A tryptophan near the C-terminus was the most distinctive residue of the site on this target, a DUF1064 domain-containing protein. It shared a helical surface with a histidine and several isoleucines, with loops alongside. The binder was an 87-residue minibinder that met this surface with two helices. Structures and outcomes alike came from computer prediction, and none was confirmed by experiment.

Target sequence: MARKKYQISIYEDMTQAEIKVAHFLADQGIWWNFEQPIYVRDDKERPRVWTPDFYLPELGVYIEVCGTDKRDYSYRKKIYEKNKIPVVFIHTYKADKWENYLIKEIGKIHGKRWELIRGL

Starting binder, the first lead: DRERKIEELREAYREAQREFQRLRRAFRKNIASSSSGKDSGESAESSKKVRRAIMQMLIYMAGMAFNLLKLVKEFEKEEKKEKRKKR

Modelled complex:
């Protein structure tokens, strides 16, 4: 999808946790789209529209920003995995290690893609 | 010529992977050495620069792998269209 006009105004729609992630991505030179909707099929094969927080078009990876520890994401993780949608869940409230975790998870996703291209 | 482009990207990816592994080995040696060093200020800054380089290389390889996957999928779609037209 096309990028939103006036990127300054898009930051006004973000939580503080999402702003931290957006700044990290920009610092690494990674393009990002905010709140790009996707279609998934749930556990009963019903079509649903979900909106992960970020999509990285250069990398083909989605990000869910978990600003608190109050939510259980296990159901969402199962549905993303079932639909073969590569989503990284990052917990920005857990110290400064989420940046390394995000890069590491991107590495795992590309490694899986490389194995598919190799025919393994 | 898509097949030639795909093979060129595969070779570029393999070269990048070899460079990435060299960077990782160098980083591990630097961490082991600096854990015993006393000049933590410069050692910490040097470690941050190497870590950023490793992250940038990983991001680069991730983009290449995704581009390769997109090209393969695009090629498969064109083969399906040609088969349907010849029917």
């Amino acid at each position: 999808m096309a990028r939103k006009k006036y990127q300054i105004s898009i930051y006004e729609d973000m939580t503080q946790a999402e702003i931290k992630v957006a700044h990290f991505l920009a610092d690494q030179g990674i393009w990002w789209n905010f709140e790009q909707p996707i279609y998934v099929r749930d556990d009963k094969e019903r079509p649903r529209v979900w909106t992960p927080d970020f999509y990285l078009p250069e990398l083909g990876v989605y990000i869910e920003v978990c600003g608190t520890d109050k939510r259980d994401y296990s159901y969402r993780k199962k549905i993303y995995e079932k639909n073969k949608i590569p989503v990284v869940f990052i917990h920005t409230y857990k110290a400064d290690k989420w940046e390394n975790y995000l890069i590491k998870e991107i590495g795992k996703i590309h490694g899986k893609r490389w194995e598919l291209i190799r025919g393994l | 010529d898509r097949e030639r482009k795909i093979e060129e990207l595969r070779e570029a990816y393999r070269e990048a992977q070899r460079e990435f592994q060299r960077l990782r080995r160098a980083f591990r040696k630097n961490i082991a050495s600096s854990s015993s060093g006393k000049d933590s200020g410069e050692s910490a800054e040097s470690s941050k620069k190497v870590r950023r380089a490793i992250m940038q290389m990983l991001i680069y390889m991730a983009g290449m792998a995704f581009n390769l996957l997109k090209l393969v999928k695009e090629f498969e779609k064109e083969e399906k269209k040609e088969k349907r037209k010849k029917r």

## Design 1: Y13D/F66W

The binder's Tyr13, on helix 1, hydrogen-bonded to target His110 and lay against it and Trp114. Phe66, on helix 2, covered target Glu58, Leu59, Gly60 and Arg113. Together the swaps were expected to hurt, and no reliable complex emerged. Losing an aromatic ring at 13 or crowding the loop at 66 could each have been responsible.

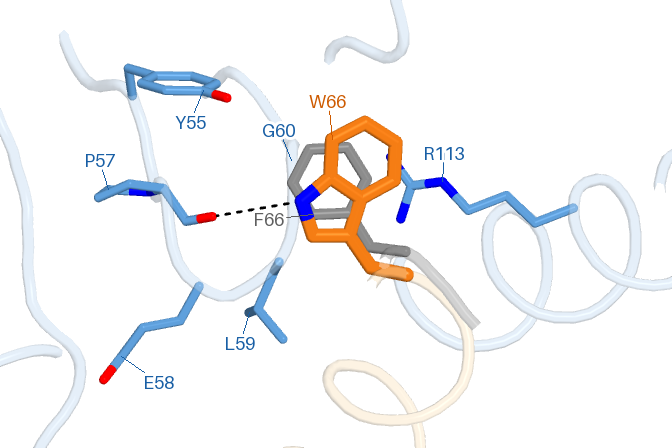
F66W beside target Glu58, Leu59, Gly60 and Arg113, with the old side chain gray, the new one orange and target residues blue. Here and below, any dashes link polar atoms that lie close in one sampled model; some don't hold up in repeat predictions, and the text doesn't count them.

## Design 2: L58K/M61L

On binder helix 2, Leu58 rested on target Ile103 and His110, while Met61 only grazed His110. This design was a poorer predicted binder than the start and could not be placed with confidence. A charge beside the target's isoleucine seemed the likelier cause, though neither swap was tested alone.

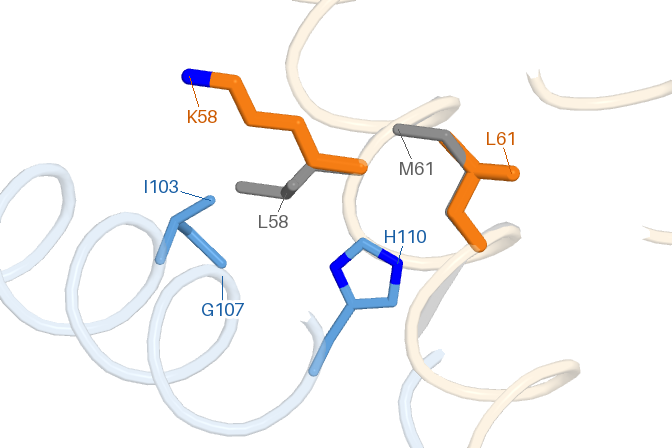
L58K/M61L with target Ile103, Gly107 and His110.

## Design 3: R14F/L68G

The binder's Arg14 and Leu68 met target Trp114 from different helices, and Leu68 also reached Ile117. Replacing both was expected to hurt, and the binding geometry became uncertain. Glycine removes a hydrophobic side chain and tends to loosen a helix, but the new ring at 14 may also have contributed.

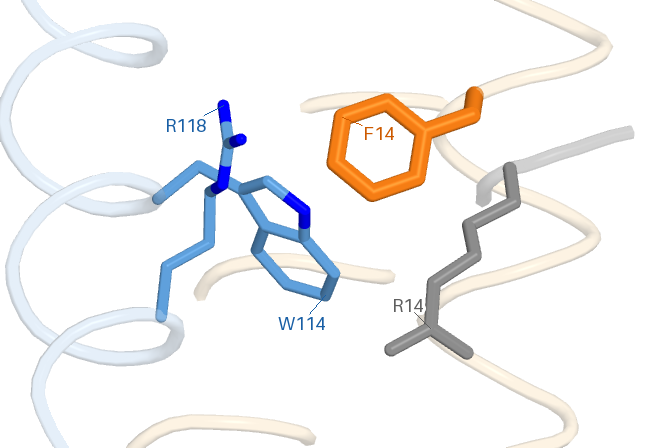
R14F near target Trp114 and Arg118.

## Design 4: R14E/I59V

Here the binder's Arg14, against target Trp114, reversed its charge, and Ile59, against target Ile30 and Ile103, lost a carbon. The result was a poorer predicted binder, so the start remained the current lead. With no dependable pose to inspect, I could only suspect that the shorter side chains covered less nonpolar surface.

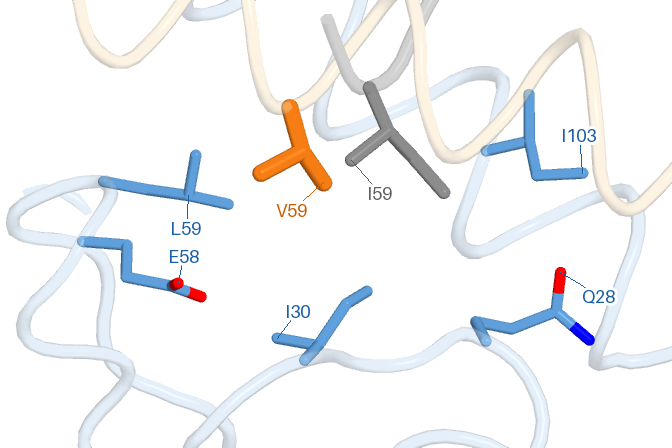
I59V among target Ile30, Leu59 and Ile103.

## Design 5: A65L

Ala65, on binder helix 2, touched only target His110. Leucine there was expected to help greatly, and this design became the current lead.

Leu65 reached target His110, Arg113, Trp114 and Ile117, probably filling a hollow between helical turns that a methyl group had left open. The rest of the interface shifted too. The binder's Phe20 and Ile54 gained contact with target Ile103, and its Arg51 with target Phe24. Binder Tyr13 lost its hydrogen bond and packing with His110, and binder Gln56 lost a hydrogen bond to target Gln28. Better nonpolar packing apparently outweighed those losses.

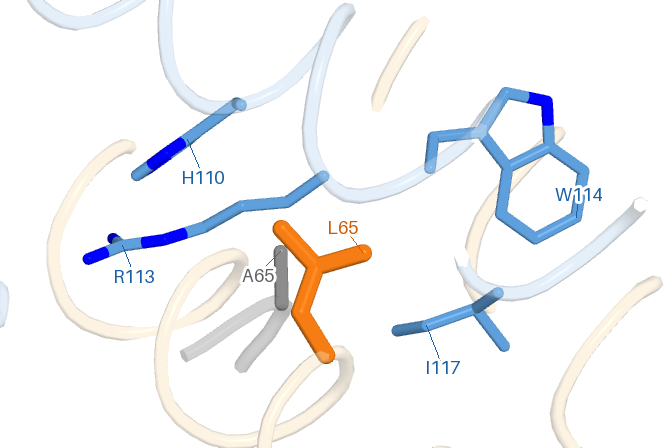
A65L with target His110, Arg113, Trp114 and Ile117.

## Design 6: A62P/E76D

In the current lead, Ala62 sat against target Leu59, and Glu76, farther along helix 2, brushed target Leu120. The pair of swaps gave a far poorer predicted binder with no trustworthy pose. I suspected the proline, which cannot donate a backbone hydrogen bond and could have distorted the helix one turn from Leu65.

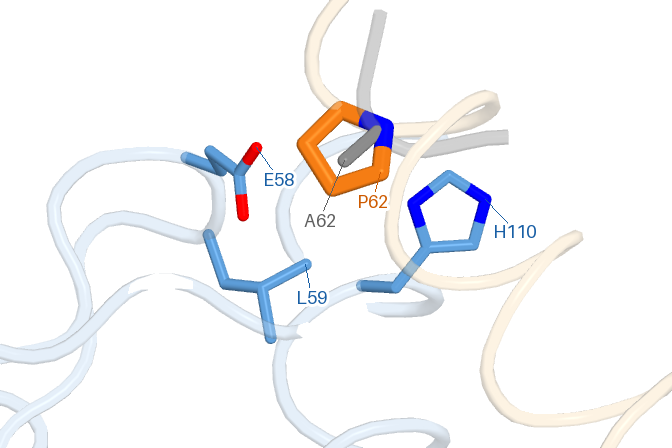
A62P near target Glu58, Leu59 and His110.

## Design 7: I59N

The binder's Ile59 now lay on the target loop at Glu58 and Leu59. Asparagine was expected to hurt badly, and the complex was no longer confidently modelled. The two side chains are fairly close in size, which suggested that this position needed nonpolar character, perhaps along with isoleucine's greater tolerance for a helix.

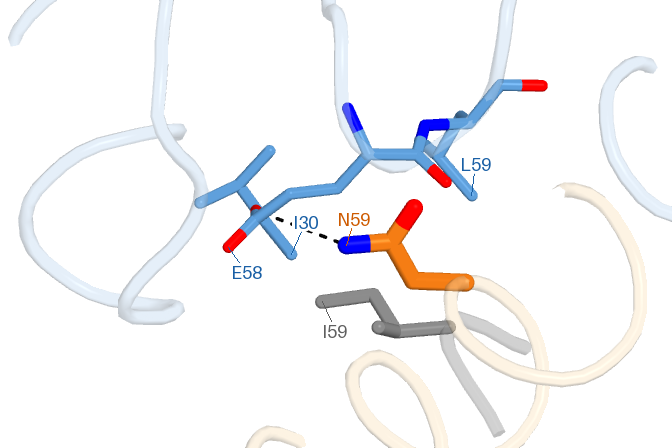
I59N with target Ile30, Glu58 and Leu59.

## Design 8: R24F/I31M

On binder helix 1, Arg24 skimmed target Ile103 and Lys104, while Ile31 made no consistent contact. This design was a better predicted binder and became the current lead, carrying both swaps forward with A65L.

The binder's new Phe24 settled on target Asn100, Ile103 and Lys104, whereas Met31 still had no steady partner. A ring suits an isoleucine and the carbon stem of a lysine, so the contacts pointed toward R24F, although no design separated the two swaps.

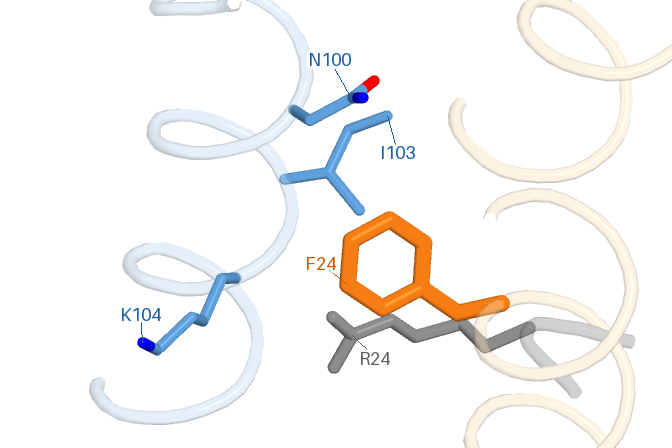
R24F beside target Asn100, Ile103 and Lys104.

## Design 9: Y13F

The binder's Tyr13 leaned on target Trp114, and this swap removed only its hydroxyl. It was expected to hurt substantially. Phe13 still met Trp114, but binder Leu65 lost target Ile117 and binder Leu68 lost Trp114. Tyr13 had no hydrogen bond to the target in the current lead, so the hydroxyl's role was unclear; it may have helped to seat the helices indirectly.

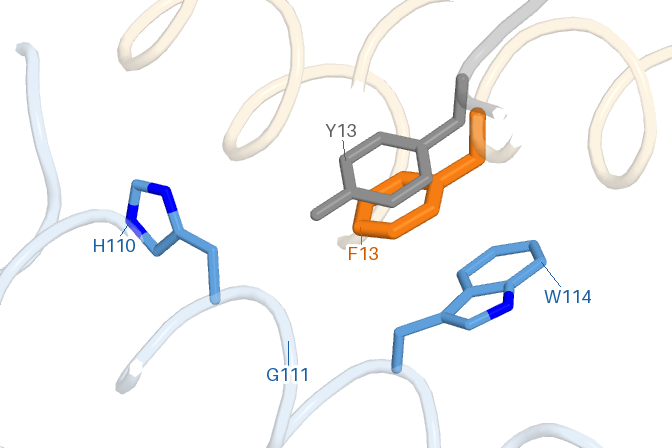
Y13F with target His110, Gly111 and Trp114.

## Design 10: S35D/R51Q

Ser35, on binder helix 1, had no regular partner, while Arg51, on helix 2, lay across target Phe24, Gln28 and Ile103. Changing both produced a much poorer predicted binder. Asp35 formed a salt bridge with target Lys97, and binder Phe27 reached target Asn100, but Gln51 only grazed target Phe24, Glu99 and Asn100. The new contacts may have been too little to replace the long arginine's packing.

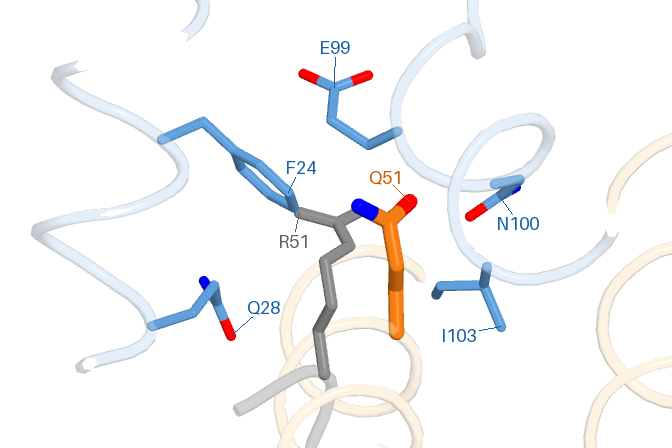
R51Q among target Phe24, Gln28, Glu99, Asn100 and Ile103.

## Design 11: L65T

The binder's Leu65 spanned target His110, Arg113, Trp114 and Ile117. Threonine in its place was expected to hurt severely. It kept only Trp114, while binder Arg14 came off that tryptophan, Met61 came off target His110, and Leu58 lost its backbone hydrogen bond to the histidine. New contacts from binder Phe27 to target Asn100 and from Ala62 to His110 did not compensate. Like alanine, threonine was probably too short to fill the hollow.

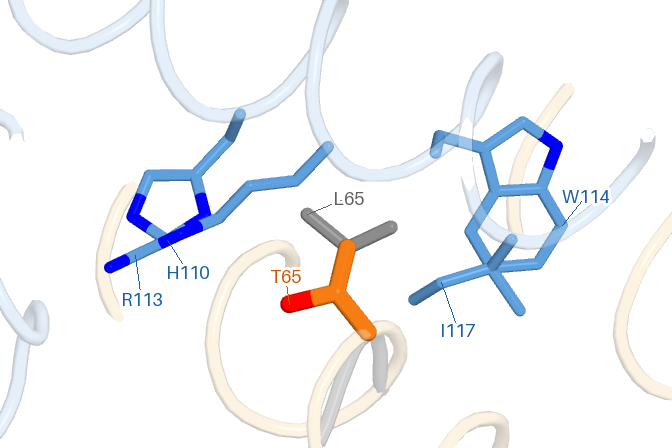
L65T with target His110, Arg113, Trp114 and Ile117.

## Design 12: K81R

Lys81, near the end of binder helix 2, had no lasting contact with the target. The swap left predicted binding about the same and was not kept. Arginine found no partner either, as seemed reasonable for a like-charged replacement away from the interface.

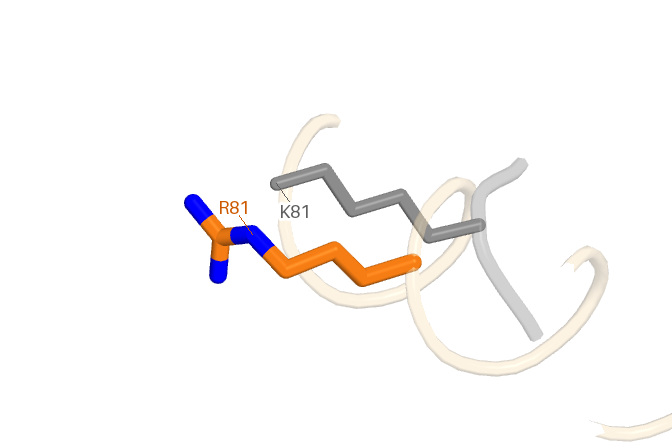
K81R, with no target residue close enough to be drawn.

## Design 13: L68F

The binder's Leu68 nestled against target Trp114 and Ile117. Phenylalanine made a far poorer predicted binder, without a credible docking arrangement. Hydrophobicity alone was evidently insufficient here, and the larger, rigid ring may have crowded the tryptophan.

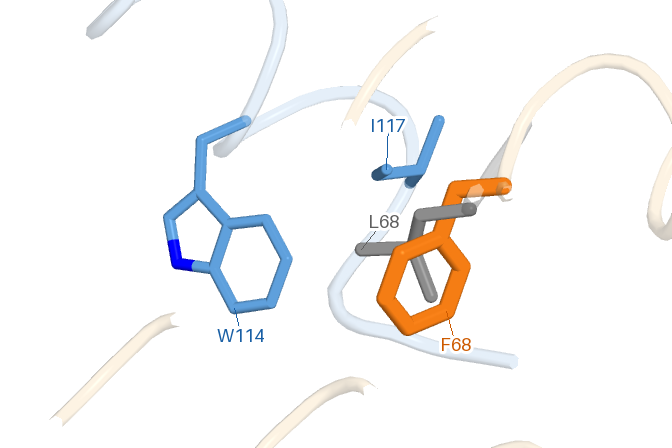
L68F beside target Trp114 and Ile117.

## Design 14: K48R/R51Q

On binder helix 2, Lys48 lightly touched target Asp27 and Gln28, and Arg51 covered target Phe24, Gln28 and Ile103. This combination was expected to hurt. Arg48 stayed marginal, while Gln51 kept Ile103 and hydrogen-bonded to target Asn100. Binder Arg52 gained a salt bridge to target Asp27, and Tyr13 a hydrogen bond to the backbone of target His110. Again, added polar contacts seemed not to repay the lost arginine packing.

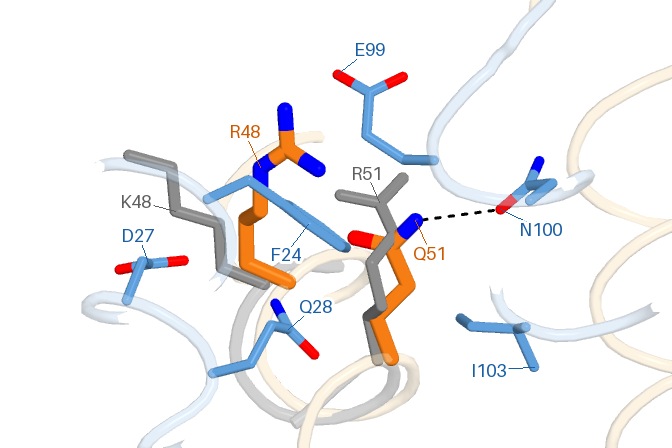
K48R/R51Q near target Phe24, Asp27, Gln28, Asn100 and Ile103.

## Design 15: R10K/R52H

The binder's Arg10 rested on target Trp114, while its Arg52 lay against target Gln28 and made backbone-mediated hydrogen bonds with Asp27 and Gln28. The swaps were expected to make little difference, and the current lead stayed. Lys10 retained Trp114, and His52 traded the bond to Asp27 for one to the backbone of Gln28. Both replacements appeared to do much the same jobs as the originals.

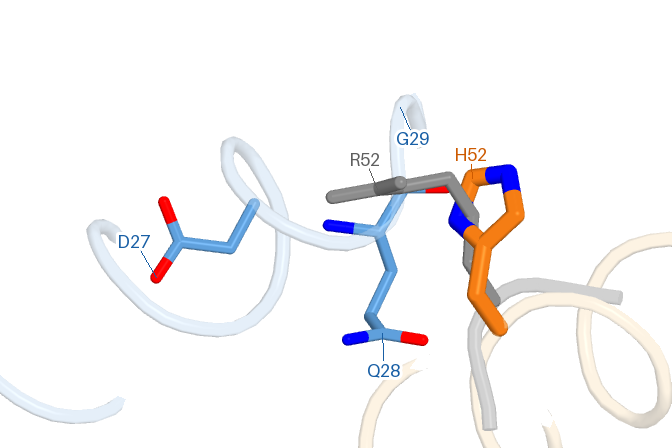
R52H with target Asp27, Gln28 and Gly29.

## Design 16: E76F

The binder's Glu76 sat at the edge of the interface, just reaching target Leu120. Phenylalanine there gave a much poorer predicted binder. The ring found no steady contact. Elsewhere, binder Phe20, Phe24 and Arg51 lost target Ile103, Asn100 and Phe24, respectively, while binder Phe27 and Phe66 gained target Asn100 and Gly60. This suggested a shift of the whole binder, which the local contacts did not explain.

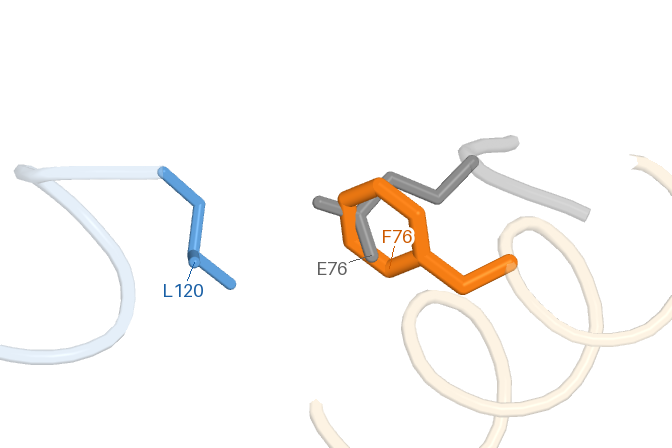
E76F near target Leu120.

## Design 17: R51Q/A62F

The binder's Arg51 contacted target Phe24, Gln28 and Ile103, and its Ala62 faced target Leu59. These swaps were expected to hurt greatly, and no convincing pose resulted. A ring at 62 may have wedged the proteins apart, though R51Q could have shared the blame.

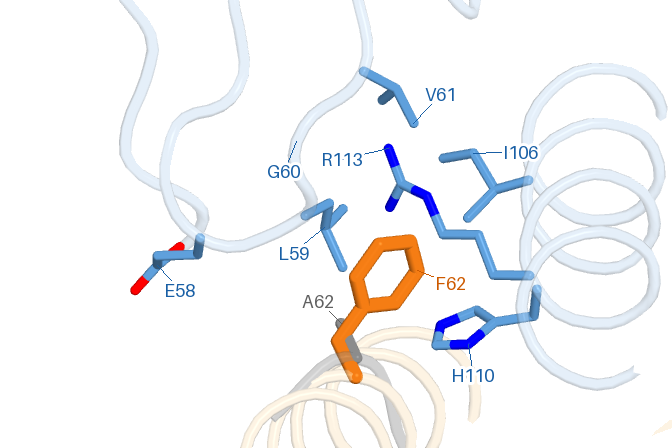
A62F among target Leu59, Ile106, His110 and Arg113.

## The resulting binder

Design 8 was the best overall, a far better predicted binder than the start, with a confidently modelled interface. It carried R24F/I31M/A65L.

Final sequence: DRERKIEELREAYREAQREFQRLFRAFRKNMASSSSGKDSGESAESSKKVRRAIMQMLIYMAGMLFNLLKLVKEFEKEEKKEKRKKR

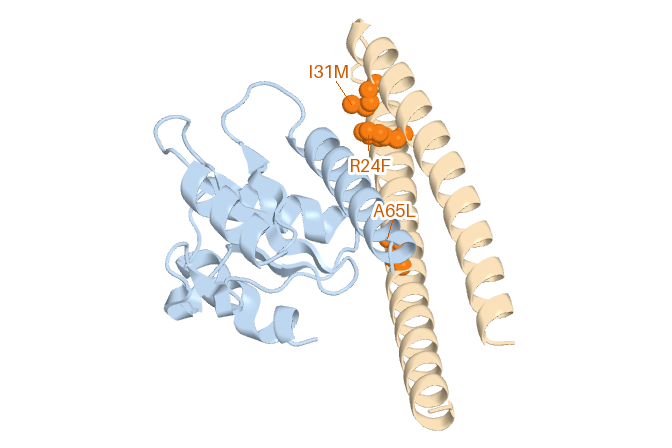
The final complex, with the target pale blue, the binder pale orange and the side chains of R24F/I31M/A65L as orange spheres.

## What this target wanted

Above all, the predictions favored well-fitted nonpolar packing around target His110, Arg113, Trp114 and Ile117. That meant leucine at binder position 65 over alanine or threonine, leucine at 68 over phenylalanine, and tyrosine at 13 with its hydroxyl intact. Against the target loop at Glu58 and Leu59, they favored a hydrophobic isoleucine at binder position 59.

The evidence from paired swaps was less direct. It favored a small alanine at binder position 62, an aromatic ring at 24 against target Ile103 and Lys104, and a long arginine at 51 across target Phe24 and Gln28. Binder positions 10 and 52 tolerated lysine and histidine together.

The predictions argued against a bulky ring at binder position 76 and, more tentatively, against charge at 58 or proline and glycine within the contacting stretch of helix 2. They gave no support to trading close packing for extra salt bridges or hydrogen bonds.